User: The target is DNA primase from Pseudomonadota, possibly a single domain of it, and the starting binder is a minibinder of 93 residues.
Target sequence: MNKSVNRFKSGFNAALLPSAAQYYRKQGLILKGGGEWKSAICPFHPDTKPSLRLRLDSGSFKCMACGAHGGDIVAFHMKRYNLDFVSAVKELGAWRHG
Starting binder sequence: DSERERRRLIMEVVDAYLDGRLSKEQLVRIIERLKNRYNHDAYDQMLNFIESRERDPEEVDKEEFRNIVRYMVKRMPFSIEELRRVVEEELRR

The predicted pose of the binder on its target:
Amino acid sequence: MNKSVNRFKSGFNAALLPSAAQYYRKQGLILKGGGEWKSAICPFHPDTKPSLRLRLDSGSFKCMACGAHGGDIVAFHMKRYNLDFVSAVKELGAWRHG
Amino acid sequence: DSERERRRLIMEVVDAYLDGRLSKEQLVRIIERLKNRYNHDAYDQMLNFIESRERDPEEVDKEEFRNIVRYMVKRMPFSIEELRRVVEEELRR
């Protein structure tokens, strides 16, 4: 019995998400710091200081100035571009097309 | 173990919603109560997803809904006891 057809049905596949490091650098963020939390100028409010904290392992982010936050790059993408989840993961390349 | 039990319990709630045994409004109230206790963005992500899926249910069938929810649940902080309490309270309405 061929079961592979169901595995290629259109839909979200988290394995297709870019790494947080690839994603954040592509967003044009200049990342500072050598620890687990990097700093960058926040894109969610007018910011002249590197108020955004983010992790390159998980994609978690929090702006210490405006309070924008999320636990992964999908949350970041949704917030930055005002997208719902499905639209965001499609833009991130994580929606497999059958 | 406790992580497997956590996943099992929340997916039972999701299945109840998908099978029509729980309304959208009941599911939203359960998620909101957990959010009020734990205040994590995964709950906001879930609430957004539920609303957007209701607008276009053909794009996200039941299996795809489960797939996406599993992704979000990995990041949701909640205790087994709190989930049971919230669900029991909602079902007694």
């Amino acid at each position: 019995m061929n079961k592979s057809v169901n595995r290629f049905k259109s839909g979200f596949n988290a394995a297709l998400l870019p790494s947080a490091a690839q994603y954040y650098r592509k967003q044009g963020l200049i990342l500072k710091g050598g620890g687990e939390w990097k700093s960058a100028i926040c894109p969610f409010h007018p910011d002249t200081k590197p108020s955004l904290r983010l992790r390159l392992d998980s994609g978690s982010f929090k702006c210490m100035a405006c309070g924008a936050h999320g636990g992964d790059i999908v949350a970041f993408h949704m917030k930055r571009y005002n997208l719902d989840f499905v639209s965001a993961v499609k833009e991130l390349g994580a929606w497999r097309h059958g | 173990d406790s992580e497997r039990e956590r996943r099992r319990l929340i997916m039972e709630v999701v299945d109840a919603y998908l099978d029509g045994r729980l309304s959208k409004e009941q599911l939203v109230r359960i998620i909101e109560r957990l959010k009020n206790r734990y205040n994590h963005d995964a709950y906001d992500q879930m609430l957004n997803f539920i609303e957007s899926r209701e607008r276009d249910p053909e794009e996200v069938d039941k299996e795809e809904f489960r797939n996406i929810v599993r992704y979000m649940v990995k990041r949701m902080p909640f205790s087994i006891e709190e989930l049971r309490r919230v669900v029991e309270e909602e079902l007694r309405r």
Where on the target does the binder sit?

Reply: It sits on a mixed surface. Phe12, Leu17, Met78, Phe85, Val86 and Trp95 of the target offer greasy contact, Asp72 and Asp84 bring negative charge, and Lys9 and Lys90 bring positive charge. The binder meets this surface mainly with helices 3 and 4. Structures and outcomes alike are computed: a structure prediction model scores each interface, and no experiment has confirmed any of it.

User: The first candidate carries M72E, which puts a glutamate in place of a methionine on the binder's helix 4. How does it fare?

Reply: It is far inferior by the score, so the starting design remains the current lead. Met72 rests against the target's Phe85, while Glu72 has no reliably predicted placement. The likely reason is that a charged side chain is a poor partner for an aromatic ring.

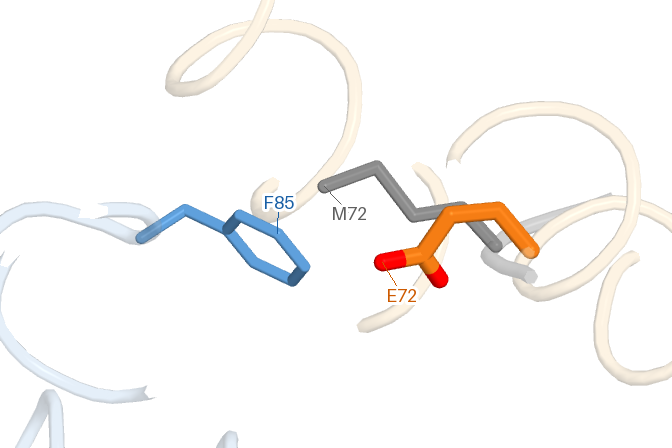
Close-up of M72E near the target's Phe85, with the old side chain in gray, the new one in orange and the target in blue. Only one of the repeated predictions is pictured each time, with dashes for its possible hydrogen bonds; some don't hold up in repeat predictions, and the text doesn't count them.

User: What about V60T with R75V, the first in a loop and the second on helix 4?

Reply: By the score this pair is far inferior, and the lead stays. Residue 60 grazes the target's Val86 before and after. Arg75 lies against Gly71 and forms a salt bridge with Asp72, whereas Val75 holds no steady contact, presumably because it has no charge to offer the aspartate. Asp41 also loses its contacts with Gly70 and Gly71. The pair doesn't show how much each mutation contributes.

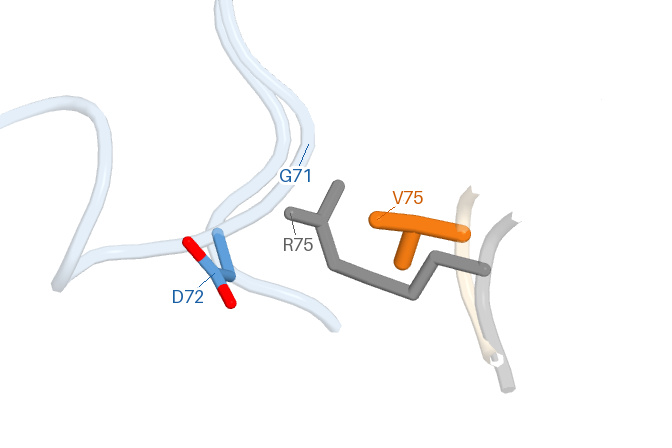
Close-up of R75V with the target's Gly71 and Asp72.

User: Next come E64D and Y71Q, both on helix 4.

Reply: Far inferior again by the score, with no change of lead. Glu64 touches the target's Gly11 and Trp95 and hydrogen-bonds to the backbone of Phe12. Tyr71 lies among Phe12, Ala14, Leu17 and Phe85 and hydrogen-bonds to Asp72. Neither replacement is placed with confidence. Glutamine lacks tyrosine's aromatic ring, which may matter in so greasy a pocket, but the two mutations can't be separated.

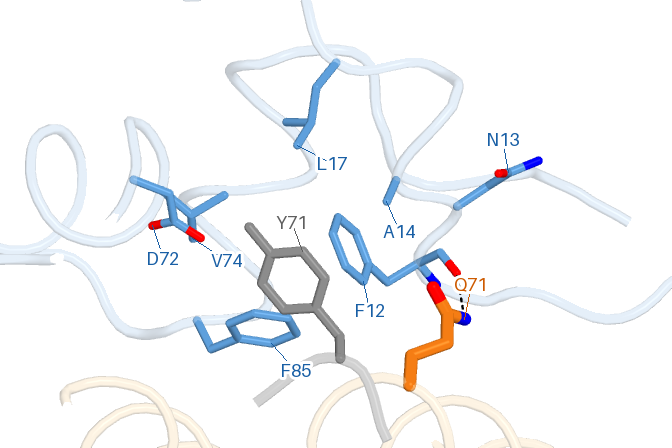
Close-up of Y71Q with the target's Phe12, Asn13, Ala14, Leu17, Asp72, Val74 and Phe85.

User: And R75I alone?

Reply: The score makes it inferior, though not drastically, and the lead holds. Ile75 loses both the contact with the target's Gly71 and the salt bridge with Asp72, and the binder's Arg55 loses its own salt bridge with Asp84. As this is a single mutation, the drop belongs to position 75, where an uncharged side chain probably can't replace arginine's pairing with aspartate.

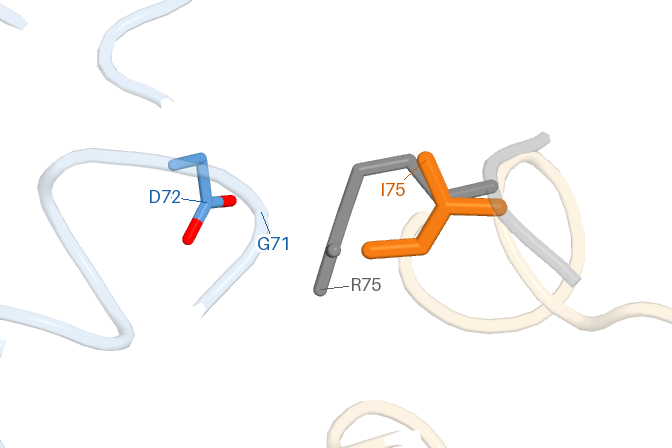
Close-up of R75I with the target's Gly71 and Asp72.

User: How does I68D with R75G do, both on helix 4?

Reply: It is far inferior by the score and is not carried forward. Ile68 nestles against the target's Phe12 and Phe85, and Arg75 makes the contacts already described. Neither Asp68 nor Gly75 has a trustworthy predicted position. Aspartate's charge probably suits two aromatic neighbors badly, but glycine also removes the arginine, so the blame is shared.

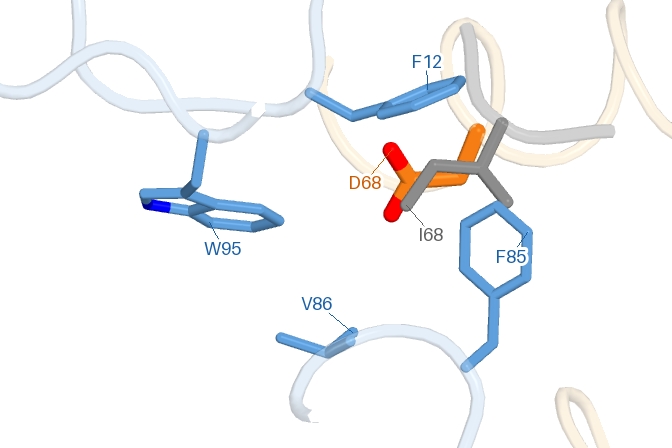
Close-up of I68D, laid onto the earlier design's pose, with the target's Phe12, Phe85, Val86 and Trp95.

User: Then a triple: N48T on helix 3, with I68L and R75Q on helix 4.

Reply: This one, too, is far inferior by the score, and the lead is unchanged. Asn48 touches the target's Met78 and Asp84, but none of the three new side chains is placed reliably. Leucine is as greasy as isoleucine, so polarity can't explain a problem at 68. Glutamine's missing charge at 75 is a plausible contributor, though nothing here isolates it.

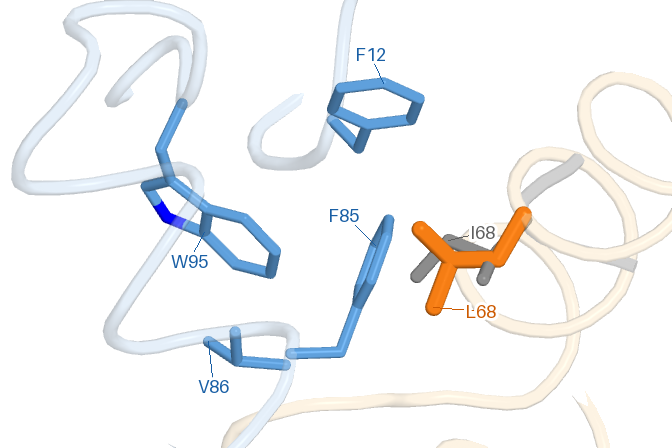
Close-up of I68L with the target's Phe12, Phe85, Val86 and Trp95.

User: What does N48V do by itself?

Reply: It is inferior by the score, so the lead stays put. Val48 gives up asparagine's contacts with the target's Met78 and Asp84, and the salt bridge from the binder's Arg55 to Asp84 disappears as well. A nonpolar side chain is probably a weak match for the charged Asp84.

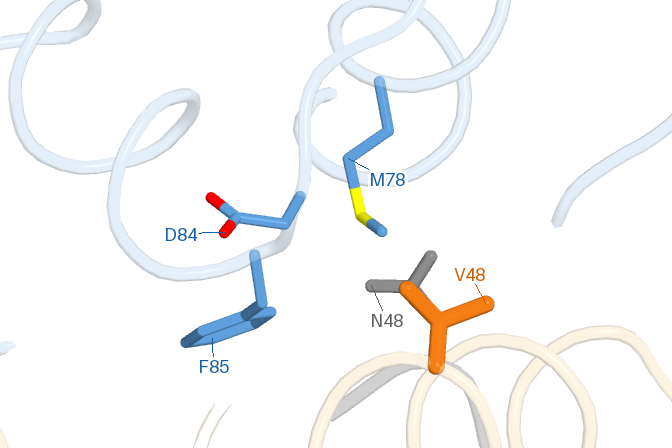
Close-up of N48V with the target's Met78, Asp84 and Phe85.

User: Now I31A on helix 2 with E64T on helix 4.

Reply: This pair is superior by the score and becomes the current lead. Residue 31 touches nothing on the target before or after. Thr64 keeps glutamate's contacts with Gly11 and Trp95 but loses the hydrogen bond to the backbone of Phe12. Asn67 loses a similar bond, while Tyr71 gains contact with Val74. The contacts don't clearly explain the gain, nor do they assign it to either mutation.

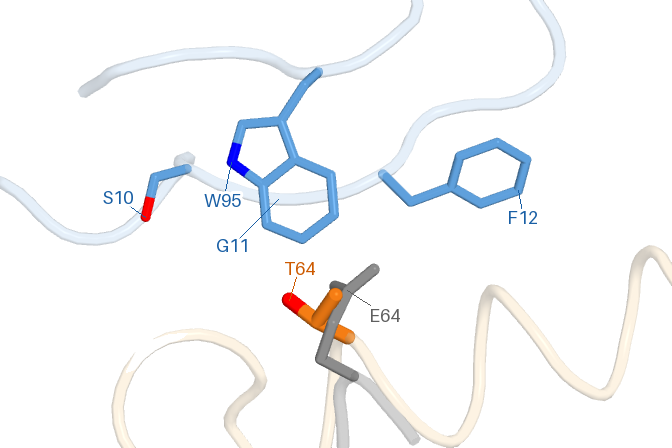
Close-up of E64T with the target's Ser10, Gly11, Phe12 and Trp95.

User: On that lead, what happens with N48S on helix 3, N67A on helix 4 and I80V on helix 5?

Reply: The triple is superior by the score, and all three mutations are carried forward. In this lead, Asn48 also hydrogen-bonds to the backbone of the target's Phe85. Ser48 keeps that bond while giving up Met78 and Asp84, perhaps because it is small yet still polar. Residue 67 only grazes Phe12 either way, and residue 80 is clear of the target. The credit belongs to the set.

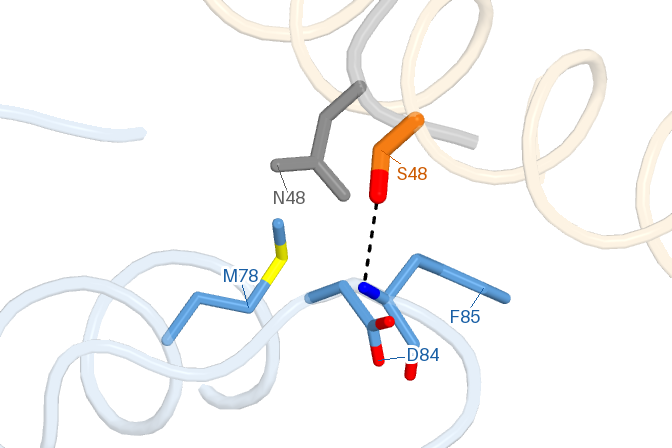
Close-up of N48S with the target's Met78, Asp84 and Phe85.

User: And K62P, on helix 4?

Reply: By the score it is inferior, and the lead is kept. Neither Lys62 nor Pro62 touches the target, yet Ser48 loses its hydrogen bond to the backbone of Phe85. Proline restricts the backbone and can disturb a helix, so an indirect effect is plausible.

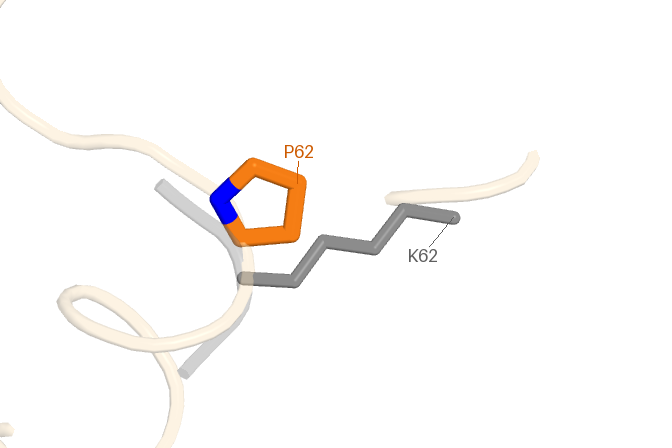
Close-up of K62P, where no target residue is close enough to be drawn.

User: How about D41S on helix 3 with E63D on helix 4?

Reply: The two are level with the lead by the score, so they aren't adopted. Ser41 keeps the hydrogen bond to the backbone of the target's Gly71 but loses contact with Gly70. It also removes a negative charge close to Asp72. Asp63 forms a salt bridge with Lys9, which Glu63 merely touches. Arg75 loses contact with Gly71, so gains and losses may offset each other.

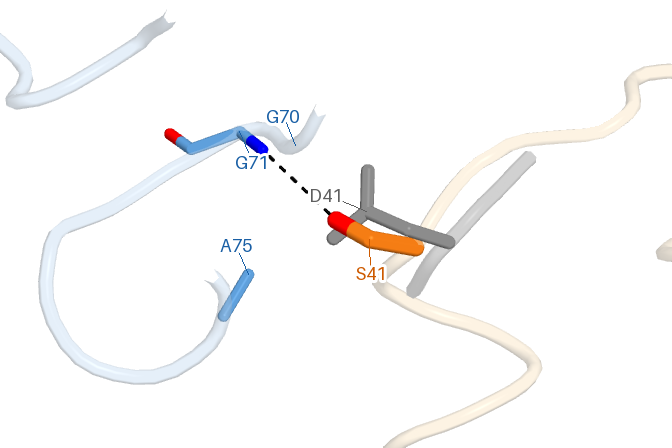
Close-up of D41S with the target's Gly70, Gly71 and Ala75.

User: Next, Q45E and R55S on helix 3, with E63K on helix 4.

Reply: Far inferior, by the score; the lead remains. Gln45 hydrogen-bonds to the target's Asp72 and touches Met78 and Phe85, but Glu45 is left with its negative charge near that aspartate. Ser55 loses arginine's salt bridge with Asp84, and Lys63 only skims Lys9 and Ser10. All three changes make the charge match poorer, which probably hurts, but their shares are unknown.

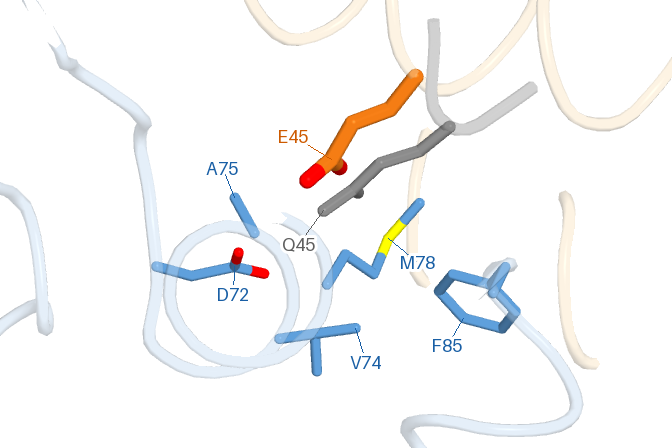
Close-up of Q45E with the target's Asp72, Val74, Ala75, Met78 and Phe85.

User: What about E32R, on helix 2?

Reply: It is inferior by the score and is dropped. Residue 32 makes no steady contact with the target in either form, and the only listed change is that Tyr71 gains contact with Phe85. The contacts therefore leave the drop unexplained.

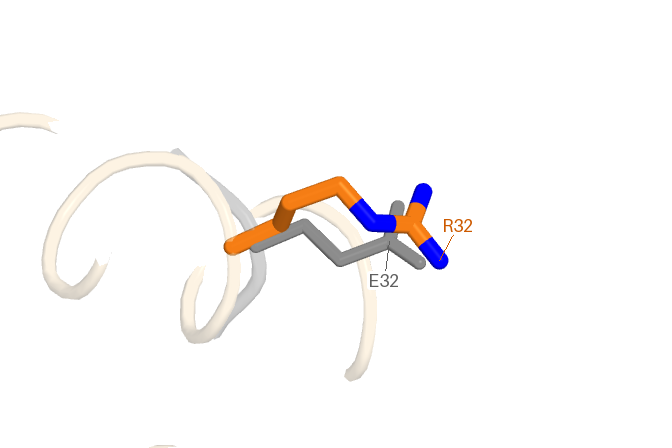
Close-up of E32R, where no target residue is close enough to be drawn.

User: And S48Q with S52G on helix 3, plus E59K in a loop?

Reply: The score puts this triple far below the lead, clearly inferior. Gln48 loses the hydrogen bond to the backbone of Phe85, and Gly52 loses serine's contact with Val86. Lys59 replaces a glutamate that forms a salt bridge with the target's Lys90, and two positive charges should repel. Arg55 loses its salt bridge with Asp84 too, so no single mutation can be blamed.

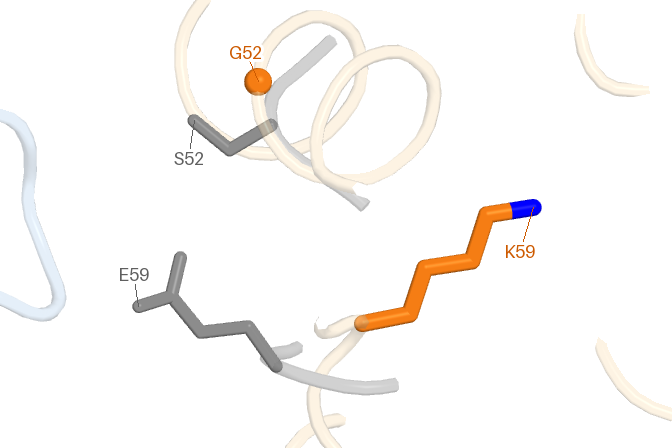
Close-up of E59K and S52G, with the old binder laid onto the new pose and no target residue close enough to be drawn.

User: D41S appears again, now with E51R, also on helix 3. How does that go?

Reply: It is far inferior by the score, and the lead stands. Ser41 again keeps its bond to the backbone of Gly71, and residue 51 touches nothing on the target in either form. Elsewhere, Ser48 loses its bond to the backbone of Phe85, and Phe49 loses contact with Phe85's side chain. Since D41S is level when paired with E63D, E51R is a suspect, but the contacts don't show why.

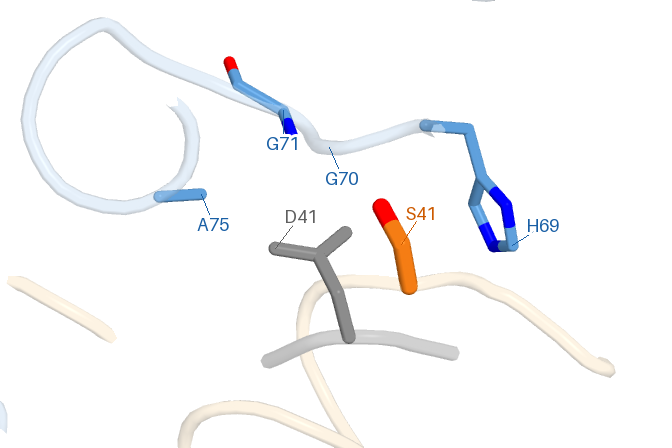
Close-up of D41S with the target's His69, Gly70, Gly71 and Ala75.

User: What does F49A do on helix 3?

Reply: It is superior by the score and becomes the current lead. Phe49 lies against the target's Phe85, while Ala49 makes no steady contact. Tyr71 gains Val74 and Phe85, but it makes the same gains in the inferior K62P candidate, so they can't be the whole explanation. The smaller side chain may simply relieve crowding.

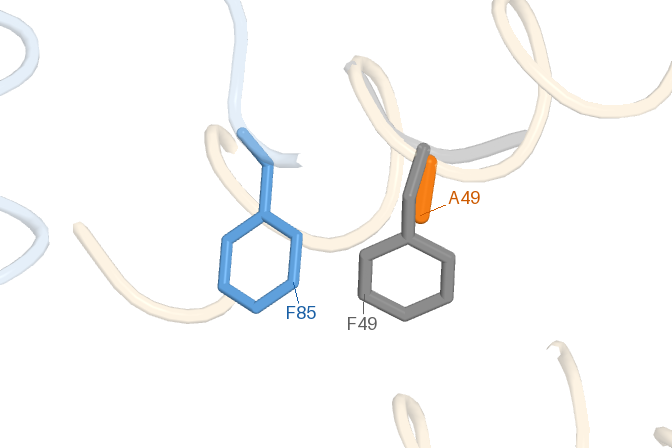
Close-up of F49A with the target's Phe85.

User: And S48R with R55E, both on helix 3?

Reply: This pair is far inferior by the score and is not adopted. Arg48 reaches Asp84 but gives up serine's bond to the backbone of Phe85. Glu55 loses the salt bridge with Asp84, where two negative charges should repel. The mutations aren't tested apart.

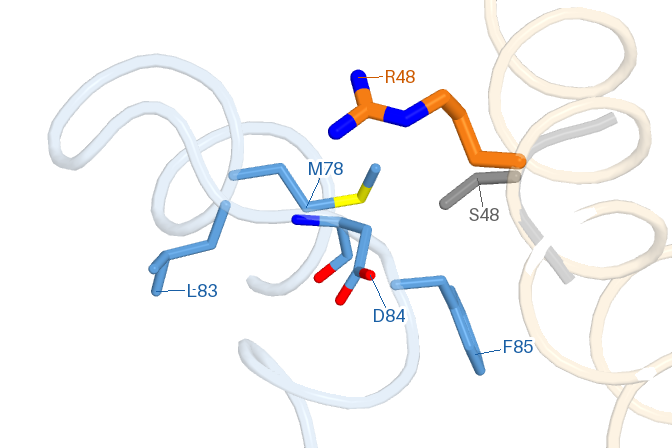
Close-up of S48R with the target's Met78, Leu83, Asp84 and Phe85.

User: Which design is the overall best?

Reply: The F49A candidate, which also carries I31A, N48S, E64T, N67A and I80V. It is far superior to the starting design by the score, and its interface is predicted with confidence.
Final binder sequence: DSERERRRLIMEVVDAYLDGRLSKEQLVRIAERLKNRYNHDAYDQMLSAIESRERDPEEVDKETFRAIVRYMVKRMPFSVEELRRVVEEELRR

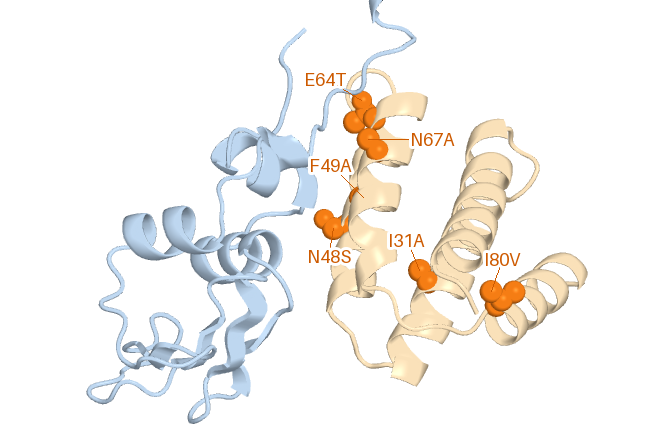
The whole final complex, with the target in pale blue, the binder in pale orange and the side chains that differ from the start as orange spheres.

User: So what does this target want from a binder?

Reply: The predictions favor a greasy core framed by matched charges. On helix 4, position 72 wants a nonpolar side chain against Phe85, and M72E alone shows the cost of a charge there. Position 75 wants arginine for Asp72: R75I is inferior alone, and valine, glycine and glutamine all appear in far inferior sets. Tyr71 and Ile68 fill the pocket around Phe12 and Phe85, though their replacements were only tested in company. Thr64 is favored as part of a superior pair.

On helix 3, position 48 seems to suit serine. Valine is inferior alone, and threonine, glutamine and arginine occur only in far inferior sets. At 49, alanine is favored over phenylalanine, so more contact isn't always better. Arg55 facing Asp84, Glu59 facing Lys90 and an acidic residue at 63 near Lys9 all look worth keeping, as does uncharged Gln45 beside Asp72, but this rests on combined mutations. Serine at 41 gives mixed results.

What to avoid is charge against the aromatic residues, like charges facing each other, and casual changes away from the interface: K62P and E32R are both inferior without touching the target.